Substitutions in a nanobody modelled against DsbH

The target was the disulfide bond reductase DsbH from Kordia: MKFFTTLVFSVFLLCNLHAQKEGKHVKTDSHNLRWYLDYQKAKKVSTELEKPMLLFFTGSDWCGACIELEKNYFSKSAFIKLAEKFVLVELDFPRNEKILRKDYIDDYMMLRKKYNAKGFPTVILLDDLGNVIGRVSGYRGKNTKRIYTNLIKAALEAIL

The starting nanobody, numbered sequentially along its chain, was: QVKLQESGGGLVQPGESLTLSCAVSVRRFSKYTLGWYRQAPGKQREMVASISSGGSTNYLDSVKGRFTVSRDNTKNTVKLQMNSLKPEDTAIYYCNAGKQVDGISANYWGQGTQVTVSS

The two are predicted to dock like this:
């Protein structure tokens, strides 16, 4: 009897392709985008590279619209190609204190106040000097790709 | 705002020389790797020459010994001296400025300048 060991190997490889990693200052999502958790570090990188920033205000454990935005737009090539042009920052406001980013939450609260990010999700686009070059809020259902993509492209065009 | 502006392109005869220049509007020019790329009709863009922040150079094999890249950190310019030009050097030439920080890359491009070597 021949054993089917090859099939088990193939299944194991597929299960590991989408793992997310979270470090102290940055996480790498399942699409290999680097999301800064440390705003101060992200700001230094943005200034040094002369590269704009994207701020993502979210509530990872309670905001259904934020989860829908990540699932249905941030995971797609239309966003990923544009996102490569930015230094990405995730500003998470969870309800569960066990996942609260205690080292960064004071910066997150300051940024929420500064940019008046009252509703979630909110995306703020900044140039490398910290000026607002675009903003968009909410999950827009079937219009999400069009609205977000057009806003992000317009913001990038404005700084050229 | 980062801007790159090429100049010095034109029409020349085989065996002649051209000097391309690129003015690079960045805040920390000395920290960038500068390069020249070219794209001929119907072909993919290819790297022609590069010069690192430390002054190290790299060349496409077909241009070695004919082309020389240089940088001037006081004028924020990168130049390509092109000697012994051949018809196969005909292309749009693009200036590039690149940098990487914390695993994040930035690459900036000029609009290009045409070089035509007639036969």
């Amino acid at each position: 009897m021949k054993f089917f060991t090859t099939l088990v190997f193939s299944v194991f490889l597929l299960c590991n392709l989408h793992a997310q990693k979270e470090g102290k200052h940055v996480k790498t999502d399942s699409h290999n985008l680097r999301w800064y958790l440390d705003y101060q570090k992200a700001k230094k990188v943005s200034t040094e590279l002369e590269k704009p920033m994207l701020l993502f205000f979210t509530g990872s454990d309670w905001c259904g619209a934020c989860i829908e935005l990540e699932k249905n737009y941030f995971s797609k090539s239309a966003f990923i190609k544009l996102a490569e042009k930015f230094v990405l920052v995730e500003l998470d406001f969870p309800r569960n204190e066990k996942i609260l980013r205690k080292d960064y939450i004071d910066d997150y609260m300051m940024l929420r106040k500064k940019y008046n990010a009252k509703g979630f999700p909110t995306v703020i686009l900044l140039d490398d000097l910290g000026n607002v070059i675009g903003r968009v809020s909410g999950y827009r259902g079937k219009n999400t790709k069009r609205i977000y993509t057009n806003l992000i492209k317009a913001a990038l065009e404005a700084i050229l | 705002q980062v801007k790159l502006q090429e100049s010095g392109g034109g029409l020349v005869q085989p065996g002649e020389s051209l000097t391309l220049s690129c003015a690079v509007s960045v805040r920390r020019f000395s920290k960038y790797t500068l390069g020249w790329y070219r794209q001929a009709p119907g072909k993919q863009r290819e790297m022609v020459a590069s010069i690192s922040s430390g002054g190290s150079t790299n060349y496409l094999d077909s241009v070695k010994g004919r082309f020389t890249v240089s940088r001037d950190n006081t004028k924020n310019t990168v130049k390509l001296q092109m000697n012994s030009l051949k018809p196969e050097d005909t292309a749009i030439y693009y200036c590039n400025a690149g940098k990487q920080v914390d695993g994040i890359s930035a690459n900036y491009w000029g609009q290009g300048t045409q070089v035509t070597v007639s036969s």

All structures, and all verdicts on whether binding grew stronger, weakened or stayed the same, were computed rather than measured.

Mutant 1. Grafting Gly103 to Asp onto the starting nanobody loosened its predicted grip on the target. This CDR3 position only grazed target Arg34 with either residue, so the added carboxylate found no salt bridge. Binder Gln1 gained packing against target Leu160, but the contacts did not explain the loss. The starting design remained the current lead.

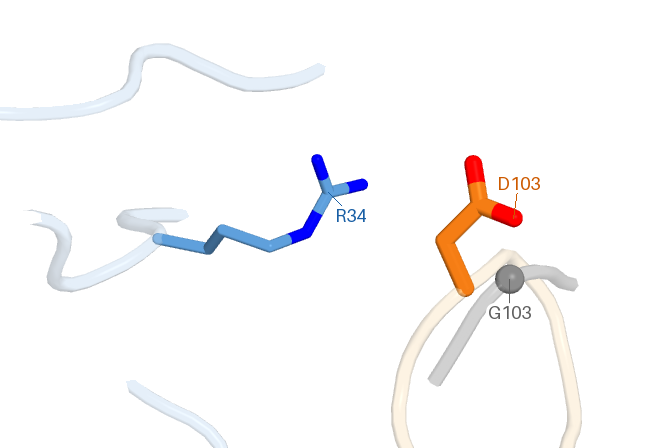
Gly103 to Asp near target Arg34, with the old binder laid onto the new pose, the old residue in gray, the new in orange and the target's in blue. Each close-up shows one of several predicted models, with close polar atoms joined by dashes; the text follows the consensus of the predictions, so the two can differ.

Mutant 2. With Lys99 to Arg applied in CDR3, predicted binding was enhanced. Both side chains formed a salt bridge with target Glu48, hydrogen-bonded to its backbone and rested against target Leu49. Elsewhere, binder Gln1 gained hydrogen bonds to the backbone of target Ile159 and Leu160, while binder Tyr32 lost its bond to target Glu50. The unchanged local contacts left the cause unclear. This mutant became the current lead.

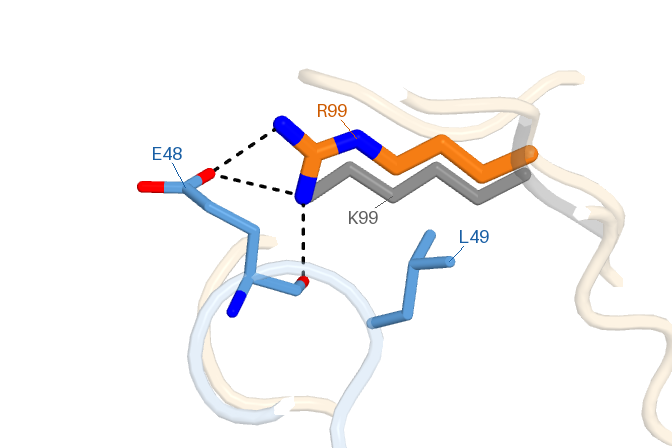
Lys99 to Arg beside target Glu48 and Leu49.

Mutant 3. For Gln100 to Thr, the predicted outcome was essentially no change in affinity. Although it lay in CDR3 between two contacting residues, neither side chain engaged the target steadily, which probably explained the tolerance. Gln100 was kept.

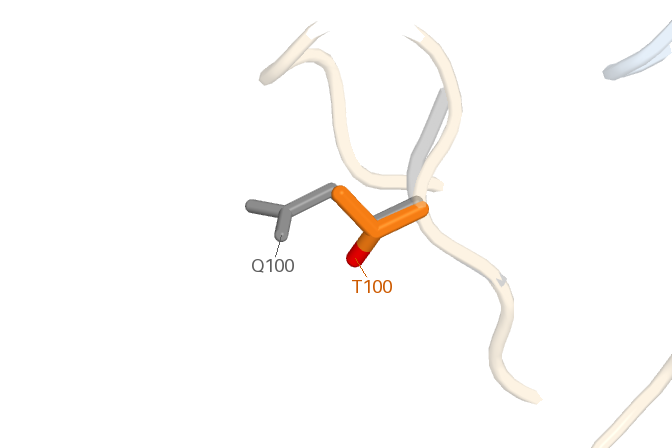
Gln100 to Thr, with no target residue near enough to draw.

Mutant 4. With Arg27 to Gly introduced in CDR1, computed affinity held about steady. The arginine had formed salt bridges with target Glu50 and Asp128, packed against Glu50 and hydrogen-bonded to the backbone of target Thr47. Glycine kept only the bond from its own backbone to Glu50. The contacts did not reveal why so much could be shed so cheaply. The substitution was not adopted.

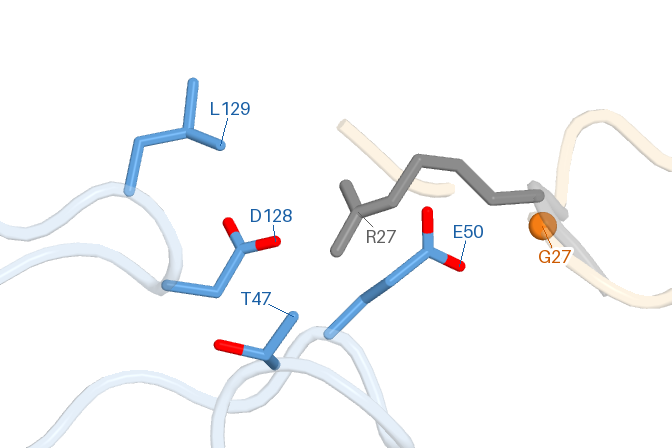
Arg27 to Gly with target Thr47, Glu50, Asp128 and Leu129.

Mutant 5. Grafting Asn58 to Lys onto the current lead left its modelled grip much the same. This CDR2 position made no lasting contact before or after, so the new positive charge apparently had no partner on the target. Asn58 stayed.

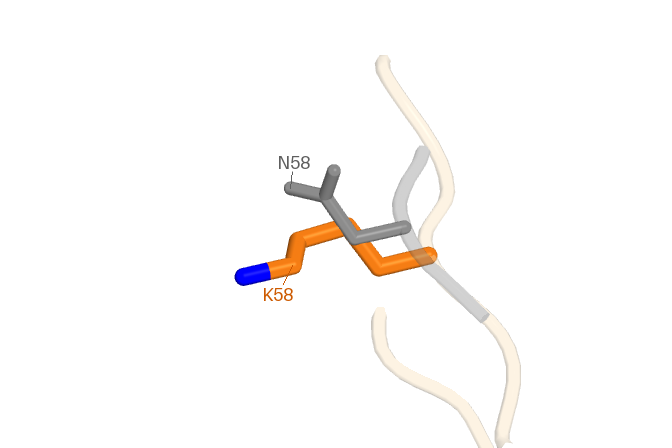
Asn58 to Lys, with no target residue within drawing range.

Mutant 6. With Arg99 to Leu applied, predicted binding was maintained. Leucine gave up the salt bridge and hydrogen bond to target Glu48 but still leaned on target Leu49. Binder Arg28 also lost its bridge to Glu48, while binder Val101 and Asp102 gained packing against target Glu48 and Lys41, respectively. Packing may have offset the polar losses, suggesting that a charge at position 99 was dispensable. The current lead retained Arg99.

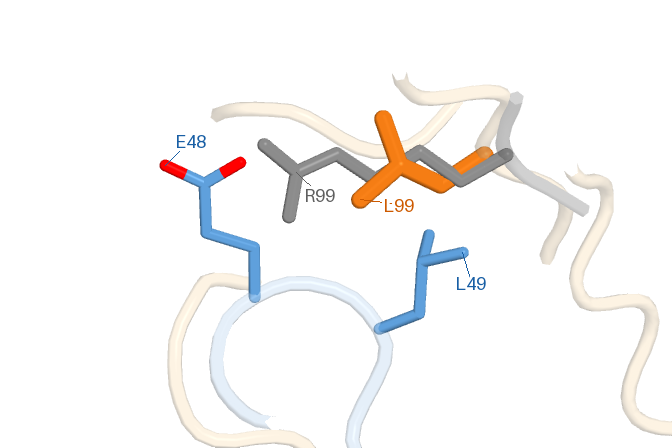
Arg99 to Leu beside target Glu48 and Leu49.

Mutant 7. For Asp102 to Phe in CDR3, the prediction was a large loss of affinity. The aspartate had formed salt bridges with target Arg34 and Lys41 and a hydrogen bond with target Tyr36, none of which a phenyl ring can supply. Their loss was a plausible cause, but the mutant could not be placed reliably on the target, so its contacts were unknown. It was discarded.

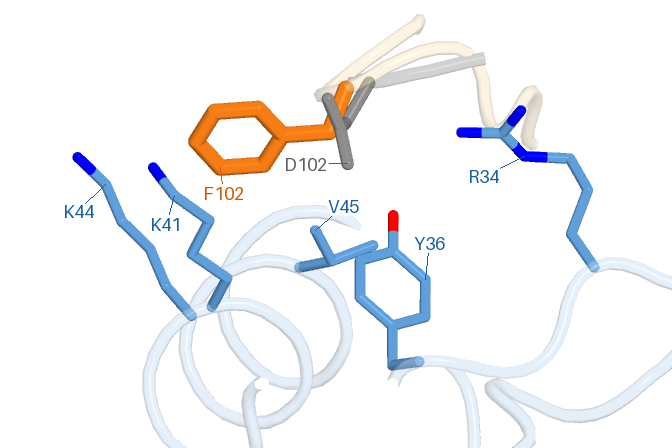
Asp102 to Phe with target Arg34, Tyr36, Lys41, Lys44 and Val45.

Mutant 8. With Arg27 to Thr introduced, modelled affinity hardly moved. Threonine preserved the backbone hydrogen bond to target Glu50 and added one from its hydroxyl, while the salt bridges to target Glu50 and Asp128 disappeared. As with glycine, the backbone contact seemed sufficient in this version of the binder. Arg27 remained in place.

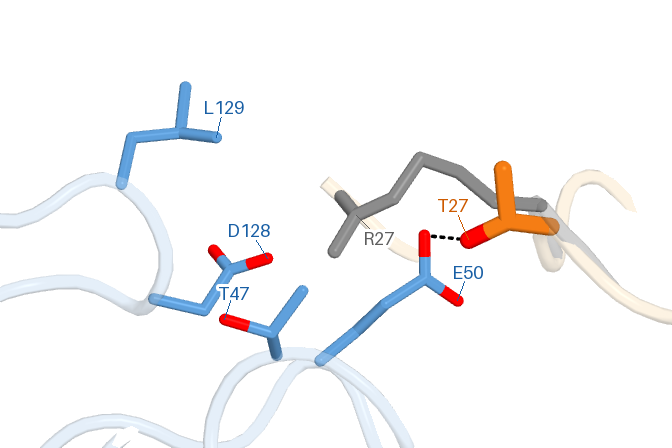
Arg27 to Thr with target Thr47, Glu50, Asp128 and Leu129.

Mutant 9. Grafting Ile104 to Glu onto the current lead improved its predicted grip. This CDR3 isoleucine had nestled among target Arg34, Tyr36, Val45, Leu49 and Lys51. Glutamate still packed against Tyr36 and Val45, but formed salt bridges with Arg34 and Lys51, probably a better match for a site flanked by positive charges. Binder Asp102 also gained hydrogen bonds to target His25 and Tyr36, and binder Tyr32 regained its bond to target Glu50, although binder Gln1 lost its hydrogen bonds. The current lead now carried Arg99 and Glu104.

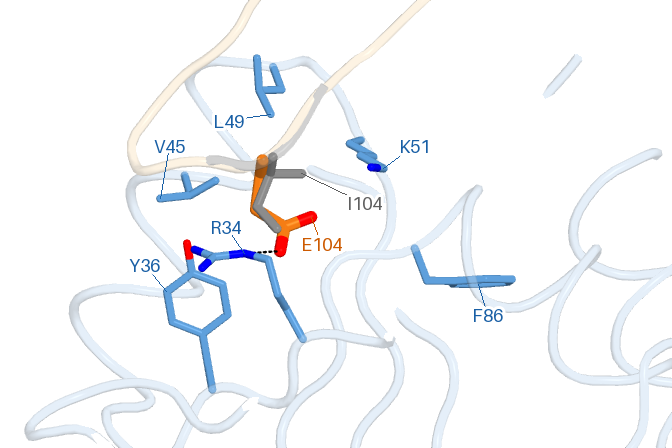
Ile104 to Glu among target Arg34, Tyr36, Val45, Leu49, Lys51 and Phe86.

Mutant 10. With Arg27 to Gly applied to this new lead, predicted binding was sharply reduced. Glycine again kept only its backbone bond to target Glu50, but now the losses spread: binder Tyr32 lost its bond to Glu50, binder Arg99 its packing against target Glu48, and binder Asp102 its bond to target His25. Only Glu104 distinguished this mutant from mutant 4, so the arrangement that came with it may have depended on Arg27, which was kept. A substitution tolerated in one background needs retesting in another.

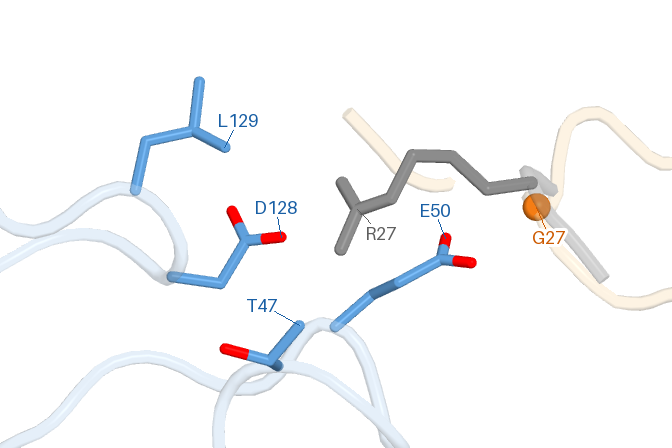
Arg27 to Gly near target Thr47, Glu50, Asp128 and Leu129.

Mutant 11. For Ser105 to Thr in CDR3, the predicted outcome was no appreciable change in affinity. Both residues hydrogen-bonded to target Lys51 through their backbone, a contact that an extra methyl group would not be expected to disturb. Ser105 was retained.

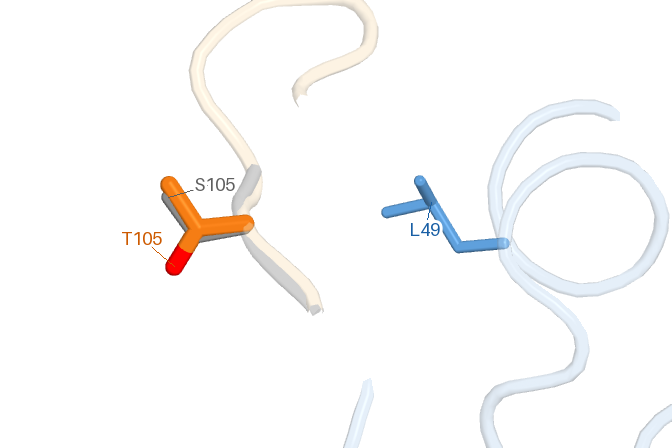
Ser105 to Thr near target Leu49.

Mutant 12. With Asp102 to Leu introduced, computed affinity fell steeply. Hydrogen bonds to target His25, Arg34 and Tyr36 and salt bridges with target Arg34 and Lys41 gave way to packing against target Lys44 and Val45. Farther off, binder Arg27 lost its bridge to target Glu50 and its bond to target Thr47. Together with the phenylalanine result, this suggested that hydrophobic bulk could not replace the aspartate's polar network. Asp102 stayed.

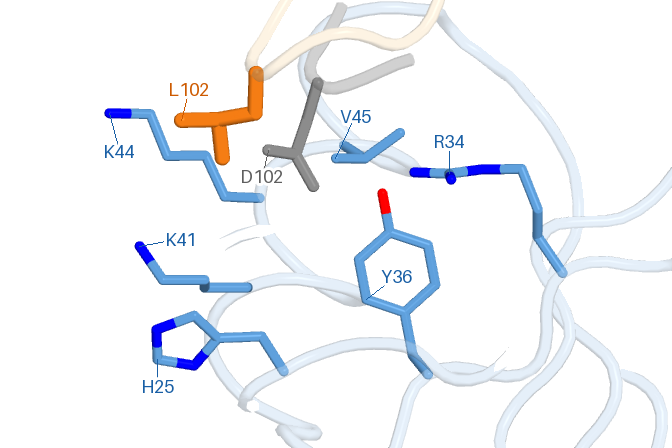
Asp102 to Leu with target His25, Arg34, Tyr36, Lys41, Lys44 and Val45.

Mutant 13. Grafting Tyr32 to Arg into CDR1 weakened the modelled grip. A hydrogen bond to target Glu50 became a salt bridge, and binder Arg28 gained packing against target Glu48, so the contacts alone did not account for the decline. Another positive charge may have been unwelcome in a loop already bearing Arg27 and Arg28. The current lead was unchanged.

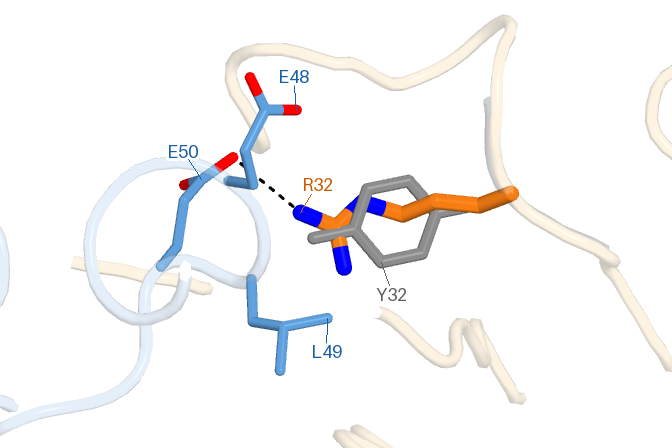
Tyr32 to Arg beside target Glu48, Leu49 and Glu50, with the old binder laid onto the new pose.

Mutant 14. With Tyr32 to Trp applied, predicted binding was strengthened. Tryptophan traded the hydrogen bond to target Glu50 for packing against target Leu49, while binder Asp102 lost its salt bridge with target Lys41. Covering the leucine with a broad aromatic ring was apparently worth more than engaging Glu50 with either tyrosine or arginine. Trp32 joined the current lead.

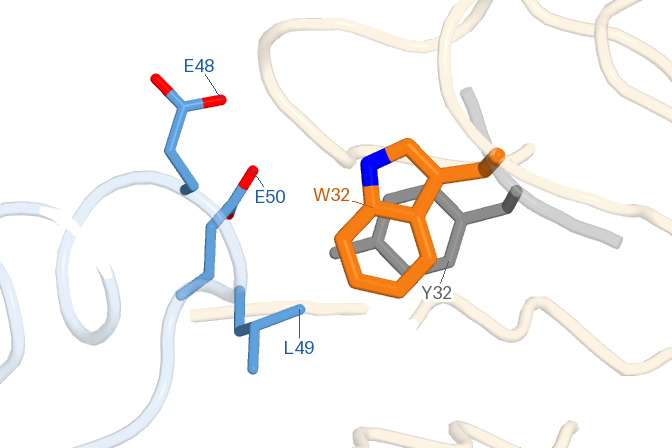
Tyr32 to Trp beside target Glu48, Leu49 and Glu50.

Mutant 15. For Val101 to Asn in CDR3, a large loss of affinity was predicted. Asparagine still touched target Leu49, as valine had, but binder Ala106 lost its packing there and binder Asp102 no longer packed against target Tyr36. A polar amide probably suited this hydrophobic spot poorly and unsettled the loop. Val101 was kept.

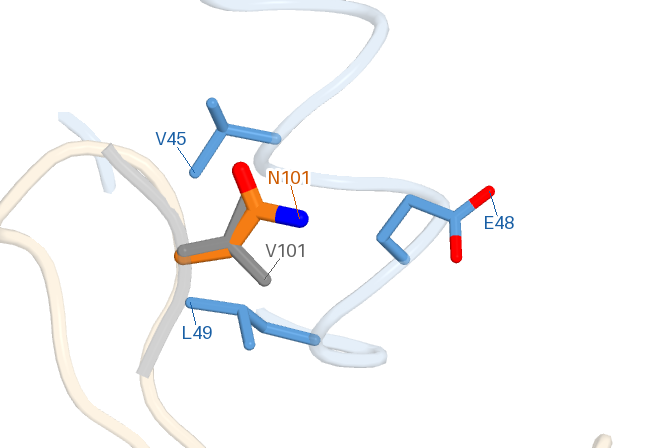
Val101 to Asn with target Val45, Glu48 and Leu49.

The best design combined Tyr32 to Trp, Lys99 to Arg and Ile104 to Glu. It was predicted to bind far better than the start, with a confidently modelled interface.

Its sequence was: QVKLQESGGGLVQPGESLTLSCAVSVRRFSKWTLGWYRQAPGKQREMVASISSGGSTNYLDSVKGRFTVSRDNTKNTVKLQMNSLKPEDTAIYYCNAGRQVDGESANYWGQGTQVTVSS

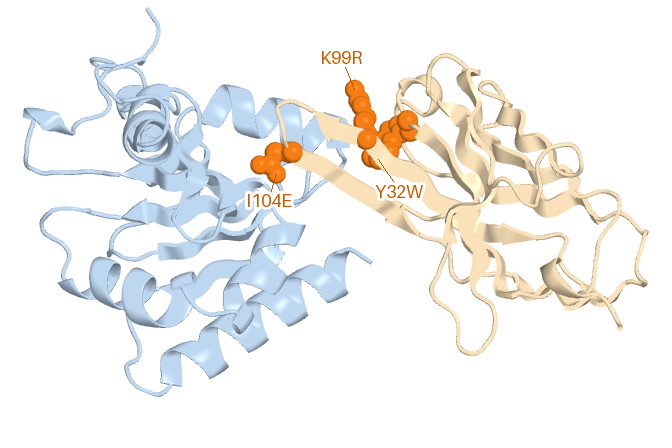
The whole final complex, with the target in pale blue, the binder in pale orange and the side chains that differ from the start as orange spheres.

The predictions favored an interface carried by CDR3 and CDR1. Acidic side chains at binder positions 102 and 104 suited the target's basic patch around Arg34, Lys41 and Lys51. Target Leu49 was best served by nonpolar cover from binder Trp32 and Val101. Binder Arg27 paired with target Glu50 and Asp128 and became important once Glu104 was present. At binder position 99, arginine outperformed lysine, and leucine did about as well as arginine. The predictions argued against giving the binder hydrophobic residues at 102, asparagine at 101, aspartate at 103, arginine at 32, or glycine at 27 alongside Glu104. The substitutions tried at 58, 100 and 105, where side chains made no steady contact with the target, offered no predicted benefit.